# Shaping a minibinder against CymR

The target is CymR, a helix-turn-helix transcriptional regulator from Microbacterium. Its site combines an N-terminal stretch with a nearby helix that offers proline and aromatic surfaces. The binder is a 93-residue, largely helical miniprotein. All structures and changes in binding here come from computation, not experiment.

Target sequence: MRISARADYAVRAALFLARSPRDTPMPGESIAAAQQIPAPFLEGILAALRRAGIVESRRGANGGYRLAGDARAISVADVIRAVDGPLVYVRNERPSELEYPPGDEDLVTLWVALRASVRRVLDDTSLAELAEGDLPTAVRDLADDPDSWVSGR

Starting binder: HKLTKEKAEQLKDLLKKIIEVKDTAAIFKKAMEITGLDKDQQNDLMFAALDAYESQSQEDLNKLKSLMEKLFGQKVLIEPSPNGEDVLIEIEN

Folding the sequences together gives this model.
Amino acid sequence: MRISARADYAVRAALFLARSPRDTPMPGESIAAAQQIPAPFLEGILAALRRAGIVESRRGANGGYRLAGDARAISVADVIRAVDGPLVYVRNERPSELEYPPGDEDLVTLWVALRASVRRVLDDTSLAELAEGDLPTAVRDLADDPDSWVSGR
Amino acid sequence: HKLTKEKAEQLKDLLKKIIEVKDTAAIFKKAMEITGLDKDQQNDLMFAALDAYESQSQEDLNKLKSLMEKLFGQKVLIEPSPNGEDVLIEIEN
């Protein structure tokens, strides 16, 4: 499983908006400059986030983007799904829809458990928590384990 | 959106440049002119290329291949280069 460039840019854009004043729409070029996202990539991301109801836009000289709702109610997973769809696929299949030969049914259980673990990290972390440096204790504890930082596994 | 041989070579060269932050807008504009894709399709293509070039993983190469075949209706062959520094793309007529 790999986090795509689109997902990374989308989370960075949403995070910038979560840190911005709620009554001040941010121009796309300001987001692009602050997050070092090439403008054409950002345009597509903001369109997808708007279609998902995560951001809203205003036209005109004072226009721009802002979060459509409370940053405490928007998870990191919500942002990723808005641009990439379901968090976990196995060979283009959702874990719960997989079929294996008789005797190997626990592979479905394994992949469903993997998806649940990914959701516990990404669905349980709000944009507000990430923006404020207040990661959930369970998430921070995973990262505080030195073994989690070992490359190659 | 079938591509001529000349347009296929032009697109291949543009996709190799997608990781360059400079001139990204020019790359997108030229690719749209060559392919005739709409804005959403263009974004999908360019993100798939970015992921494939940066990771050079078989998963990302296969995603780029499948997307290009869907968009253009042509067979596409994609491989990492032997040294892992480039992506080899061929679009068949």
């Amino acid at each position: 499983m790999r986090i795509s460039a689109r997902a990374d840019y989308a989370v960075r854009a949403a995070l910038f908006l979560a840190r911005s004043p709620r009554d001040t729409p941010m121009p796309g070029e300001s987001i692009a400059a602050a997050q070092q996202i090439p403008a054409p990539f950002l345009e597509g991301i903001l369109a997808a986030l708007r279609r998902a109801g995560i951001v809203e836009s205003r036209r005109g000289a004072n226009g721009g983007y802002r979060l459509a709702g409370d940053a405490r109610a928007i998870s990191v997973a919500d942002v990723i799904r808005a641009v990439d769809g379901p968090l976990v696929y196995v060979r283009n299949e959702r874990p719960s829809e997989l079929e294996y030969p008789p005797g190997d049914e626990d592979l479905v259980t394994l992949w469903v458990a993997l998806r649940a673990s990914v959701r516990r990290v990404l669905d349980d972390t709000s944009l507000a928590e990430l923006a404020e440096g207040d990661l959930p204790t369970a998430v921070r504890d995973l990262a505080d384990d030195p073994d989690s930082w070992v490359s190659g596994r | 959106h079938k591509l001529t041989k000349e347009k296929a070579e032009q697109l291949k060269d543009l996709l190799k440049k997608i990781i360059e932050v400079k001139d990204t807008a020019a790359i997108f504009k030229k690719a749209m002119e060559i392919t005739g894709l709409d804005k959403d399709q263009q974004n999908d293509l360019m993100f798939a290329a970015l992921d494939a070039y940066e990771s050079q993983s078989q998963e990302d190469l296969n995603k780029l291949k499948s997307l290009m075949e869907k968009l253009f209706g042509q067979k596409v062959l994609i491989e990492p280069s032997p040294n892992g520094e480039d992506v080899l793309i061929e679009i068949e007529n």

The site includes target R2, S4 and P38 in loops, and target A5, R6, Y9, A39, P40, F41, E43, G44 and I45 in helices. Each step makes substitutions in the reference, the best binder so far, which is initially the starting design.

## Step 1

How does F28V+E59S rate for predicted binding? Harmful, most likely.

Binder F28, in helix 2, lies against target P40 and F41. The smaller valine reaches only P40, and binder T24 loses its hold on target P38, P40 and F41, although binder M46 gains P40. Position 59 has no steady contact either way. The missing ring is a plausible cause, but it is not tested alone here.

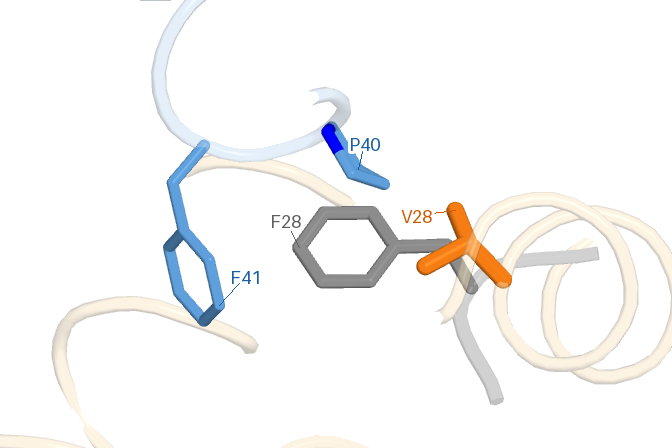
F28V beside target P40 and F41, with the old side chain gray, the new one orange and target residues blue. Each close-up shows one of several predicted models, with close polar atoms joined by dashes; some don't hold up in repeat predictions, and the text doesn't count them.

## Step 2

If the reference acquires I19A, which way does predicted binding move? Upward, most likely.

Neither isoleucine nor alanine at this helix 1 position touches the target steadily, so the contacts do not explain the gain. I19A joins the reference.

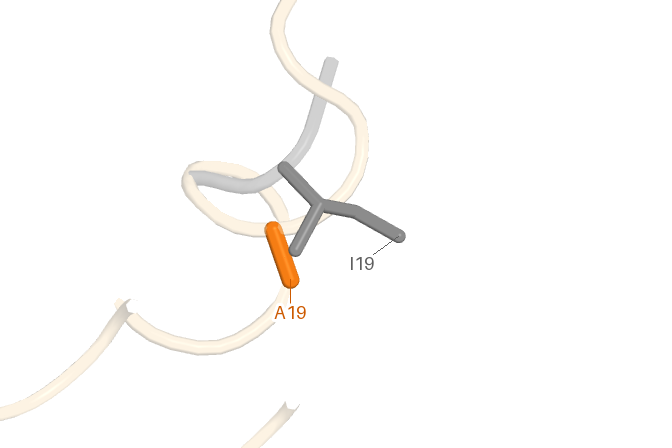
I19A, with no target residue near enough to draw.

## Step 3

Up, down or flat: what does I27F+P82G do to modelled binding? Down.

In helix 2, binder F27 reaches target P40, which isoleucine does not. Binder I18 and V21 also gain P40, and binder T24 gains target A39, while V21 and T24 leave target P38 and T24 leaves target F41. Loop position 82 makes no steady contact, though glycine could loosen the fold. The pair is dropped, with the cause unresolved.

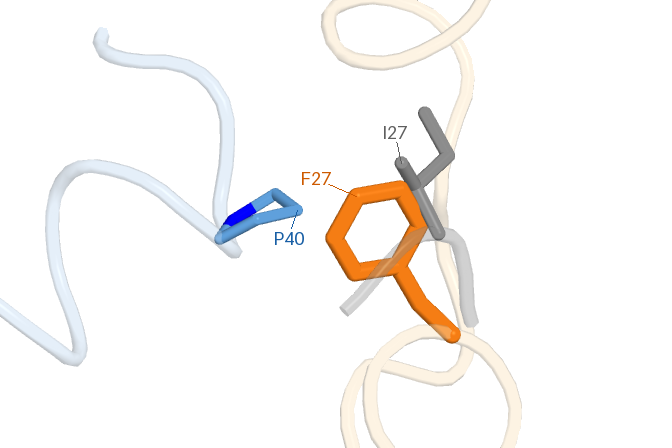
I27F near target P40, with the old binder laid onto the new pose.

## Step 4

Is I27F+D38S+N43L one to keep or cut? Keep; predicted binding improves.

Binder F27 again meets target P40, with the same neighbouring shifts as in step 3. In helix 3, binder N43 only grazes target R6, P40, F41 and G44, whereas leucine settles against G44. A nonpolar side chain may suit the surface that glycine leaves open. Loop position 38 has no steady contact. The contrast with step 3 suggests that I27F's companions matter, without singling one out. All three enter the reference.

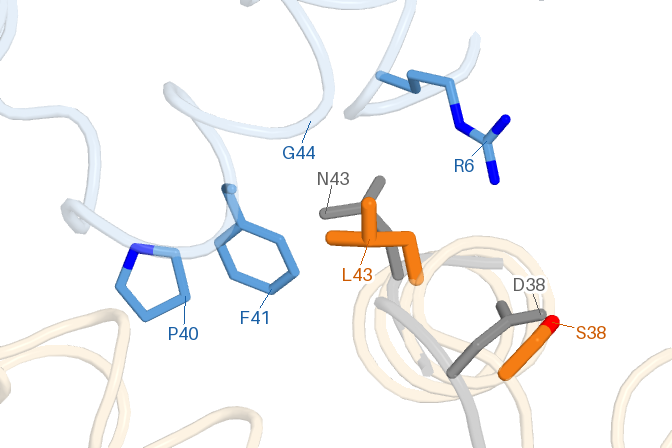
N43L and D38S, with target R6, P40, F41 and G44.

## Step 5

How does F28K+D44E+E54T rate? Very harmful to predicted binding.

In the reference, binder F28 rests against target P40 and E43, binder D44 forms a salt bridge with target R6, and binder E54 brushes target A5. The variant has no reliable placement, so its contacts are unknown. Swapping a ring for a charge beside the proline is one suspect, and lengthening the acid at position 44 is another.

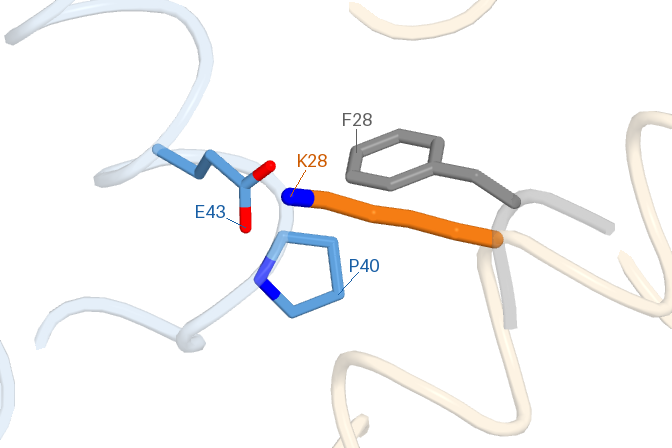
F28K near target P40 and E43, overlaid on the reference pose.

## Step 6

Where would D44E+M46W+D51M take predicted binding? Steeply downward.

All three lie in helix 3. Binder D44 pairs with target R6, binder M46 touches target F41, and binder D51 meets target S4 while hydrogen bonding to the backbone of target A5. Methionine cannot stand in for that carboxylate, and tryptophan may crowd F41. No convincing complex emerges, so these explanations remain inferences.

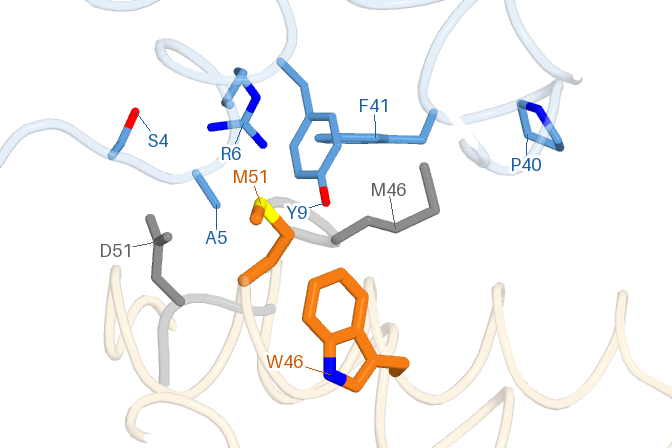
D51M and M46W, with target S4, A5, R6, Y9, P40 and F41.

## Step 7

Is modelled binding up, down or flat with I18M+F27L+L50H? Far down.

Binder I18 covers target P40 and F41, binder F27 touches P40, and binder L50 lies against target A5, Y9 and F41. The variant cannot be positioned with confidence. It reshapes the nonpolar face and puts a polar histidine into it, and either could be costly.

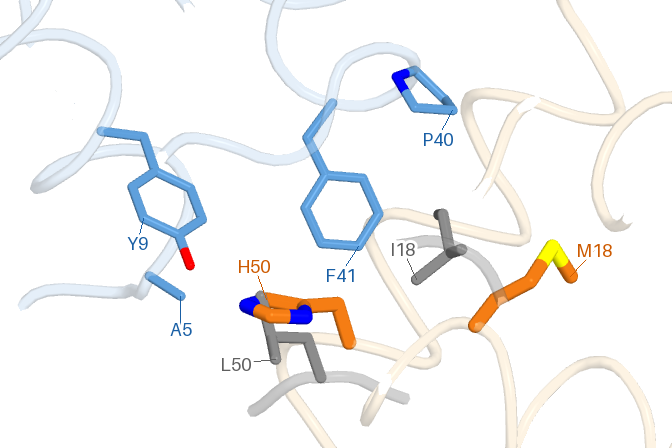
L50H and I18M, with target A5, Y9, P40 and F41.

## Step 8

Keep or cut I18L? Cut; predicted binding worsens.

Leucine at this helix 1 position touches the same target residues as isoleucine, P40 and F41. The contacts give no explanation, but since the two side chains are isomers, the branching of isoleucine may simply fit better.

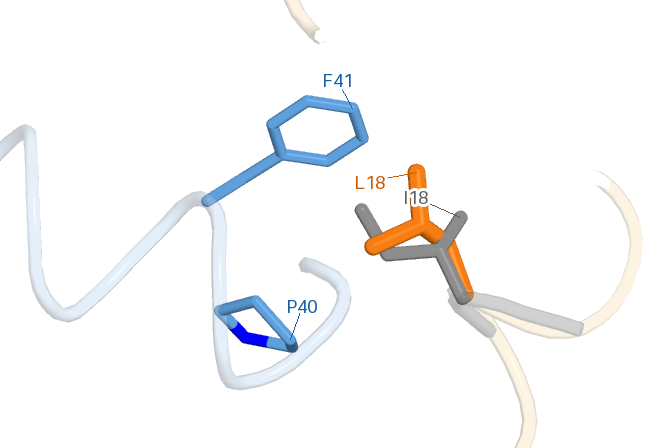
I18L beside target P40 and F41.

## Step 9

How does F28M rate as a change to predicted binding? Severely harmful.

Binder F28 lies against target P40 and E43, and with methionine there the binder finds no dependable position. This isolated substitution suggests that hydrophobicity is not enough. A flat, rigid ring stacks well against proline and may also brace the binder's own helices.

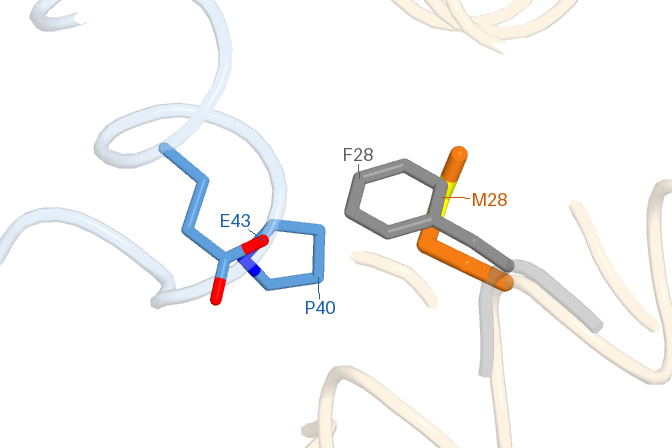
F28M near target P40 and E43.

## Step 10

Suppose the reference takes on T24K+E54I+S55D: which way does predicted binding go? Sharply downward.

Binder T24, in helix 2, fits against target A39 and P40 and hydrogen bonds to target E43. Binder E54 and S55 merely skim target A5 and R2, respectively. Opposite charges might seem to favor K24 near target E43 and D55 near target R2, yet no trustworthy complex results. Lysine may be too long for threonine's place, though it is not tested alone.

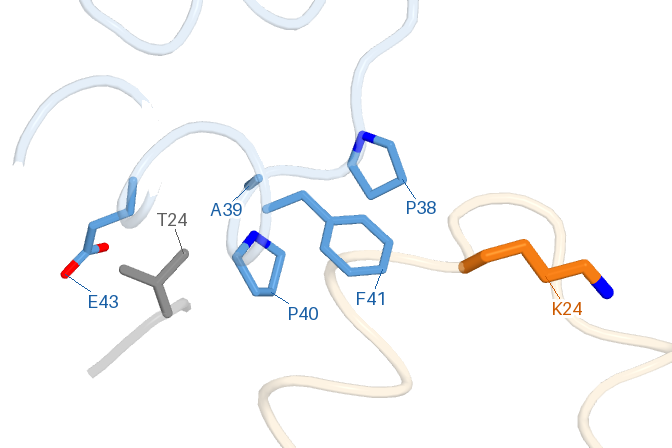
T24K overlaid on the reference pose, with target P38, A39, P40, F41 and E43.

## Step 11

Does I18V+V21I+D44W send modelled binding up, down or nowhere? Down, by a wide margin.

Binder I18 touches target P40 and F41, and binder V21, in a loop, touches P40. One shrinks and the other grows, while tryptophan removes the acid that pairs with target R6. The variant's placement is uncertain. Losing the salt bridge is a reasonable suspect, but the blame cannot be divided.

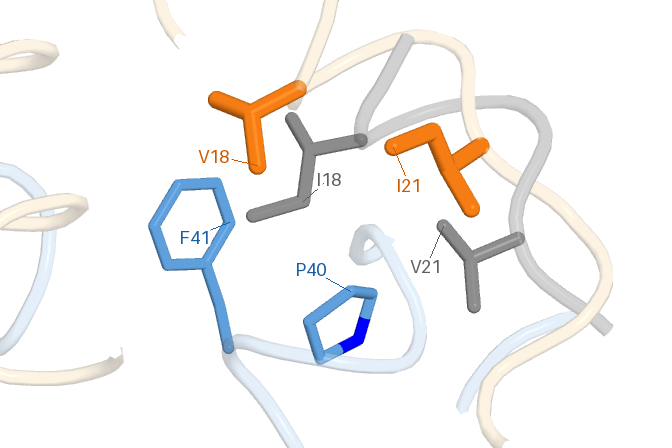
I18V and V21I, with target P40 and F41.

## Step 12

What is the call on F27Y+D40E+E59Q, keep or cut? Cut; predicted binding falls heavily.

Binder E59, in helix 4, forms a salt bridge with target R2 in the reference, whereas neutral glutamine hardly reaches it. Binder Y27 loses target P40, and binder E40 gives up aspartate's faint contact with target R51. Binder I18 and V21 also leave P40 and binder T24 leaves target A39, while V21 and T24 return to target P38 and binder A25 meets P40. Both the lost charge pair and this rearrangement may contribute.

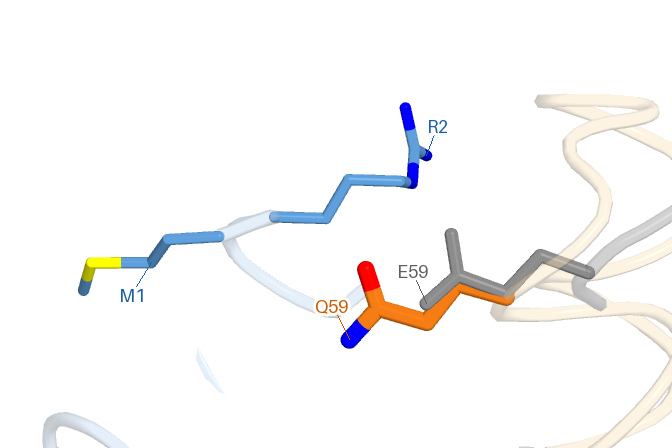
E59Q near target M1 and R2.

## Step 13

How does A26E+K29R rate for predicted binding? Beneficial, most likely.

Neither helix 2 position contacts the target steadily, before or after. Elsewhere, binder L43 trades target G44 for F41, and binder L50 loses target Y9. These shifts do not clearly explain the gain, although glutamate and arginine three residues apart could pair and steady the helix. Both join the reference.

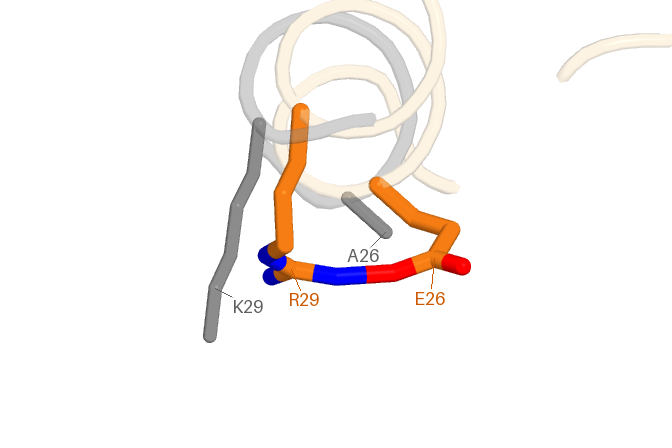
A26E and K29R, with no target residue close enough to show.

## Step 14

With F27Y+F47Y+D51E added, where does predicted binding head? Far downward.

Binder F47, in helix 3, nestles among target R6, Y9, F41 and I45. Tyrosine gains target A5 but loses I45, perhaps because its hydroxyl suits this largely nonpolar pocket poorly. Binder E51 keeps the hydrogen bond to the A5 backbone but loses target S4, and binder Y27 still touches target P40. Binder K63 also comes close to target R2, bringing like charges together. Most contacts survive, so their quality may be what suffers.

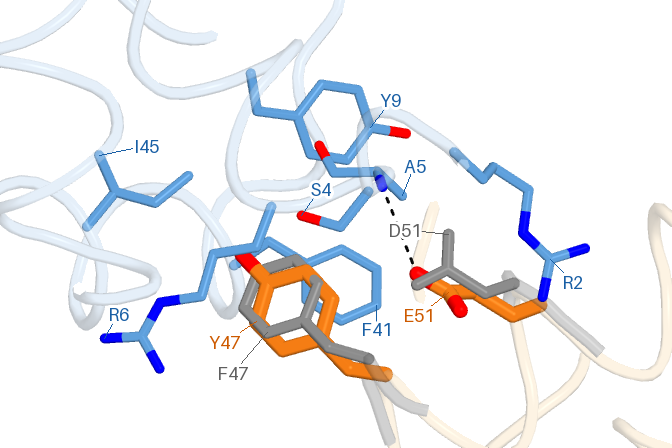
F47Y and D51E, with target R2, S4, A5, R6, Y9, F41 and I45.

## Step 15

Up, down or flat: how does F28I affect modelled binding? Strongly down.

Binder F28 rests on target P40 in the current reference, and isoleucine leaves the complex without a credible arrangement. Like methionine in step 9, this nonpolar replacement falls short on its own, which again points to the ring's shape.

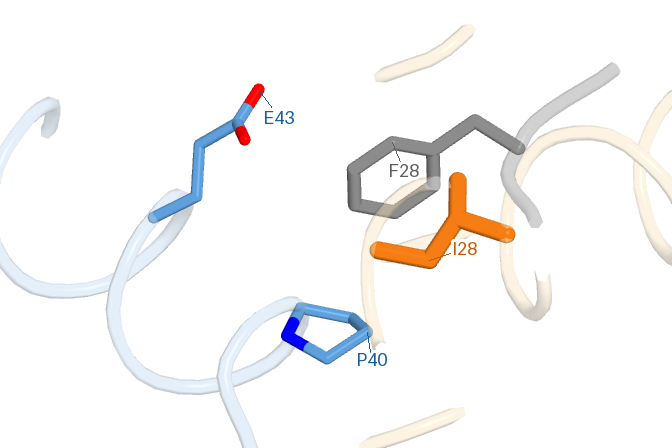
F28I near target P40 and E43, placed on the reference pose.

## Step 16

Should F28L+L50F+S55D stay or go? It goes; predicted binding is much worse.

Binder F28 gives up the ring that meets target P40, binder L50 grows bulkier beside target A5 and F41, and binder S55, at the fringe of target R2, becomes acidic. No reliable complex is found. Given steps 9 and 15, F28L could suffice to explain this, leaving the other two unjudged.

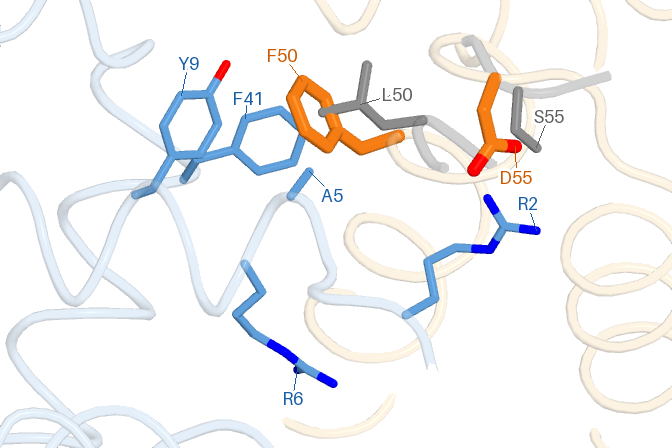
L50F and S55D on the reference pose, with target R2, A5, R6, Y9 and F41.

## Step 17

How does F28N+D51R+E59G rate? Very harmful, by prediction.

The substitutions remove the ring against target P40, the acid at target S4 and A5, and a salt bridge to target R2. Arginine at binder position 51 also adds positive charge near an already basic stretch. The binder's position becomes uncertain, and any of these could be responsible.

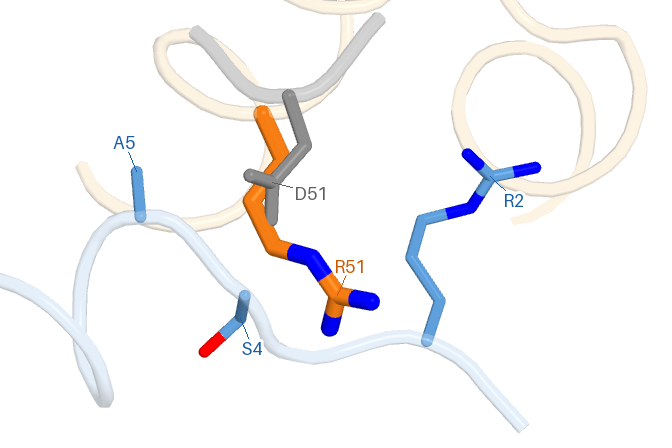
D51R near target R2, S4 and A5, superposed on the reference pose.

## Step 18

If the reference gains F28Y+L50F+D60H, how does predicted binding respond? It drops steeply.

Binder Y28 stays against target P40 and adds a hydrogen bond to its backbone, and binder F50 retains target A5 and F41. In helix 4, however, binder H60 only touches target R2, where aspartate makes a salt bridge, and binder L43 loses target F41. The lost charge pair or crowding at position 50 may outweigh the new bond. Tyrosine itself is not isolated.

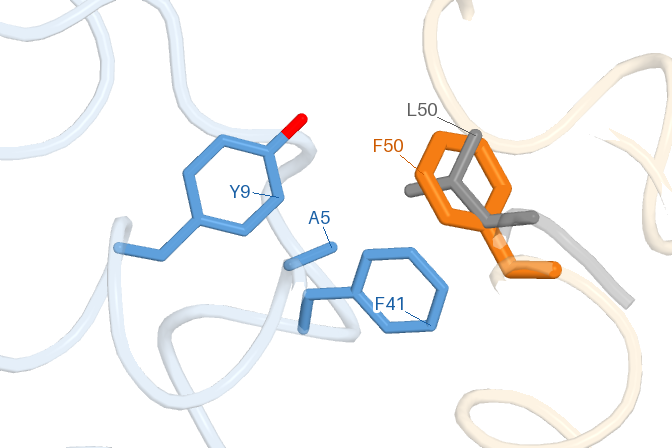
L50F beside target A5, Y9 and F41.

## What this target wants

The best design is the reference from step 13, carrying I19A+A26E+I27F+K29R+D38S+N43L. Its modelled interface is confident, and it is predicted to bind far better than the starting design.

Final binder: HKLTKEKAEQLKDLLKKIAEVKDTAEFFRKAMEITGLSKDQQLDLMFAALDAYESQSQEDLNKLKSLMEKLFGQKVLIEPSPNGEDVLIEIEN

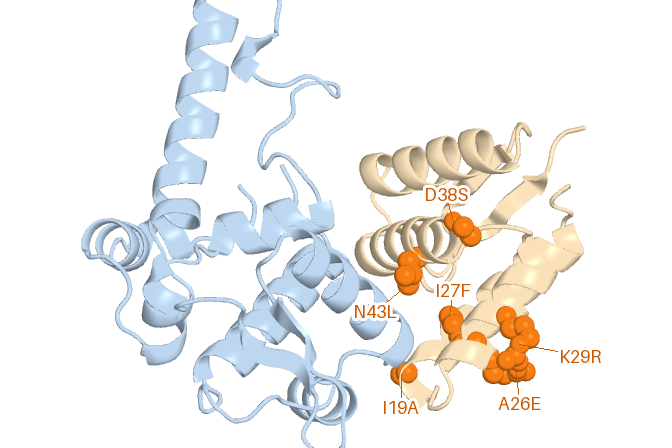
The final complex, with the target pale blue, the binder pale orange and side chains that differ from the start as orange spheres.

The predictions favor a closely fitted nonpolar face around target P40 and F41. Binder I18, V21, T24, F27 and F28 surround the proline, while binder I18, L43, M46, F47 and L50 cover the phenylalanine, with F47 also reaching target Y9 and I45. The firmest evidence is for phenylalanine at binder position 28 and isoleucine at 18, where even conservative single substitutions lower predicted binding.

Around that face, the predictions favor acids opposite the target's basic N-terminus: binder D44 for target R6, binder E59 and D60 for target R2, and binder D51 for the backbone of target A5. Binder S57 also hydrogen bonds to R2, while binder K39 and T24 engage target E43. Support for the individual acids is less direct, since they change only in combinations.

The changes to avoid, on these predictions, are replacing binder F28, neutralizing or lengthening those acids, and adding bulk or polarity to the fitted face. An extra contact does not guarantee a gain, and positions outside the interface deserve attention, since I19A and A26E+K29R improve predicted binding without steadily touching the target.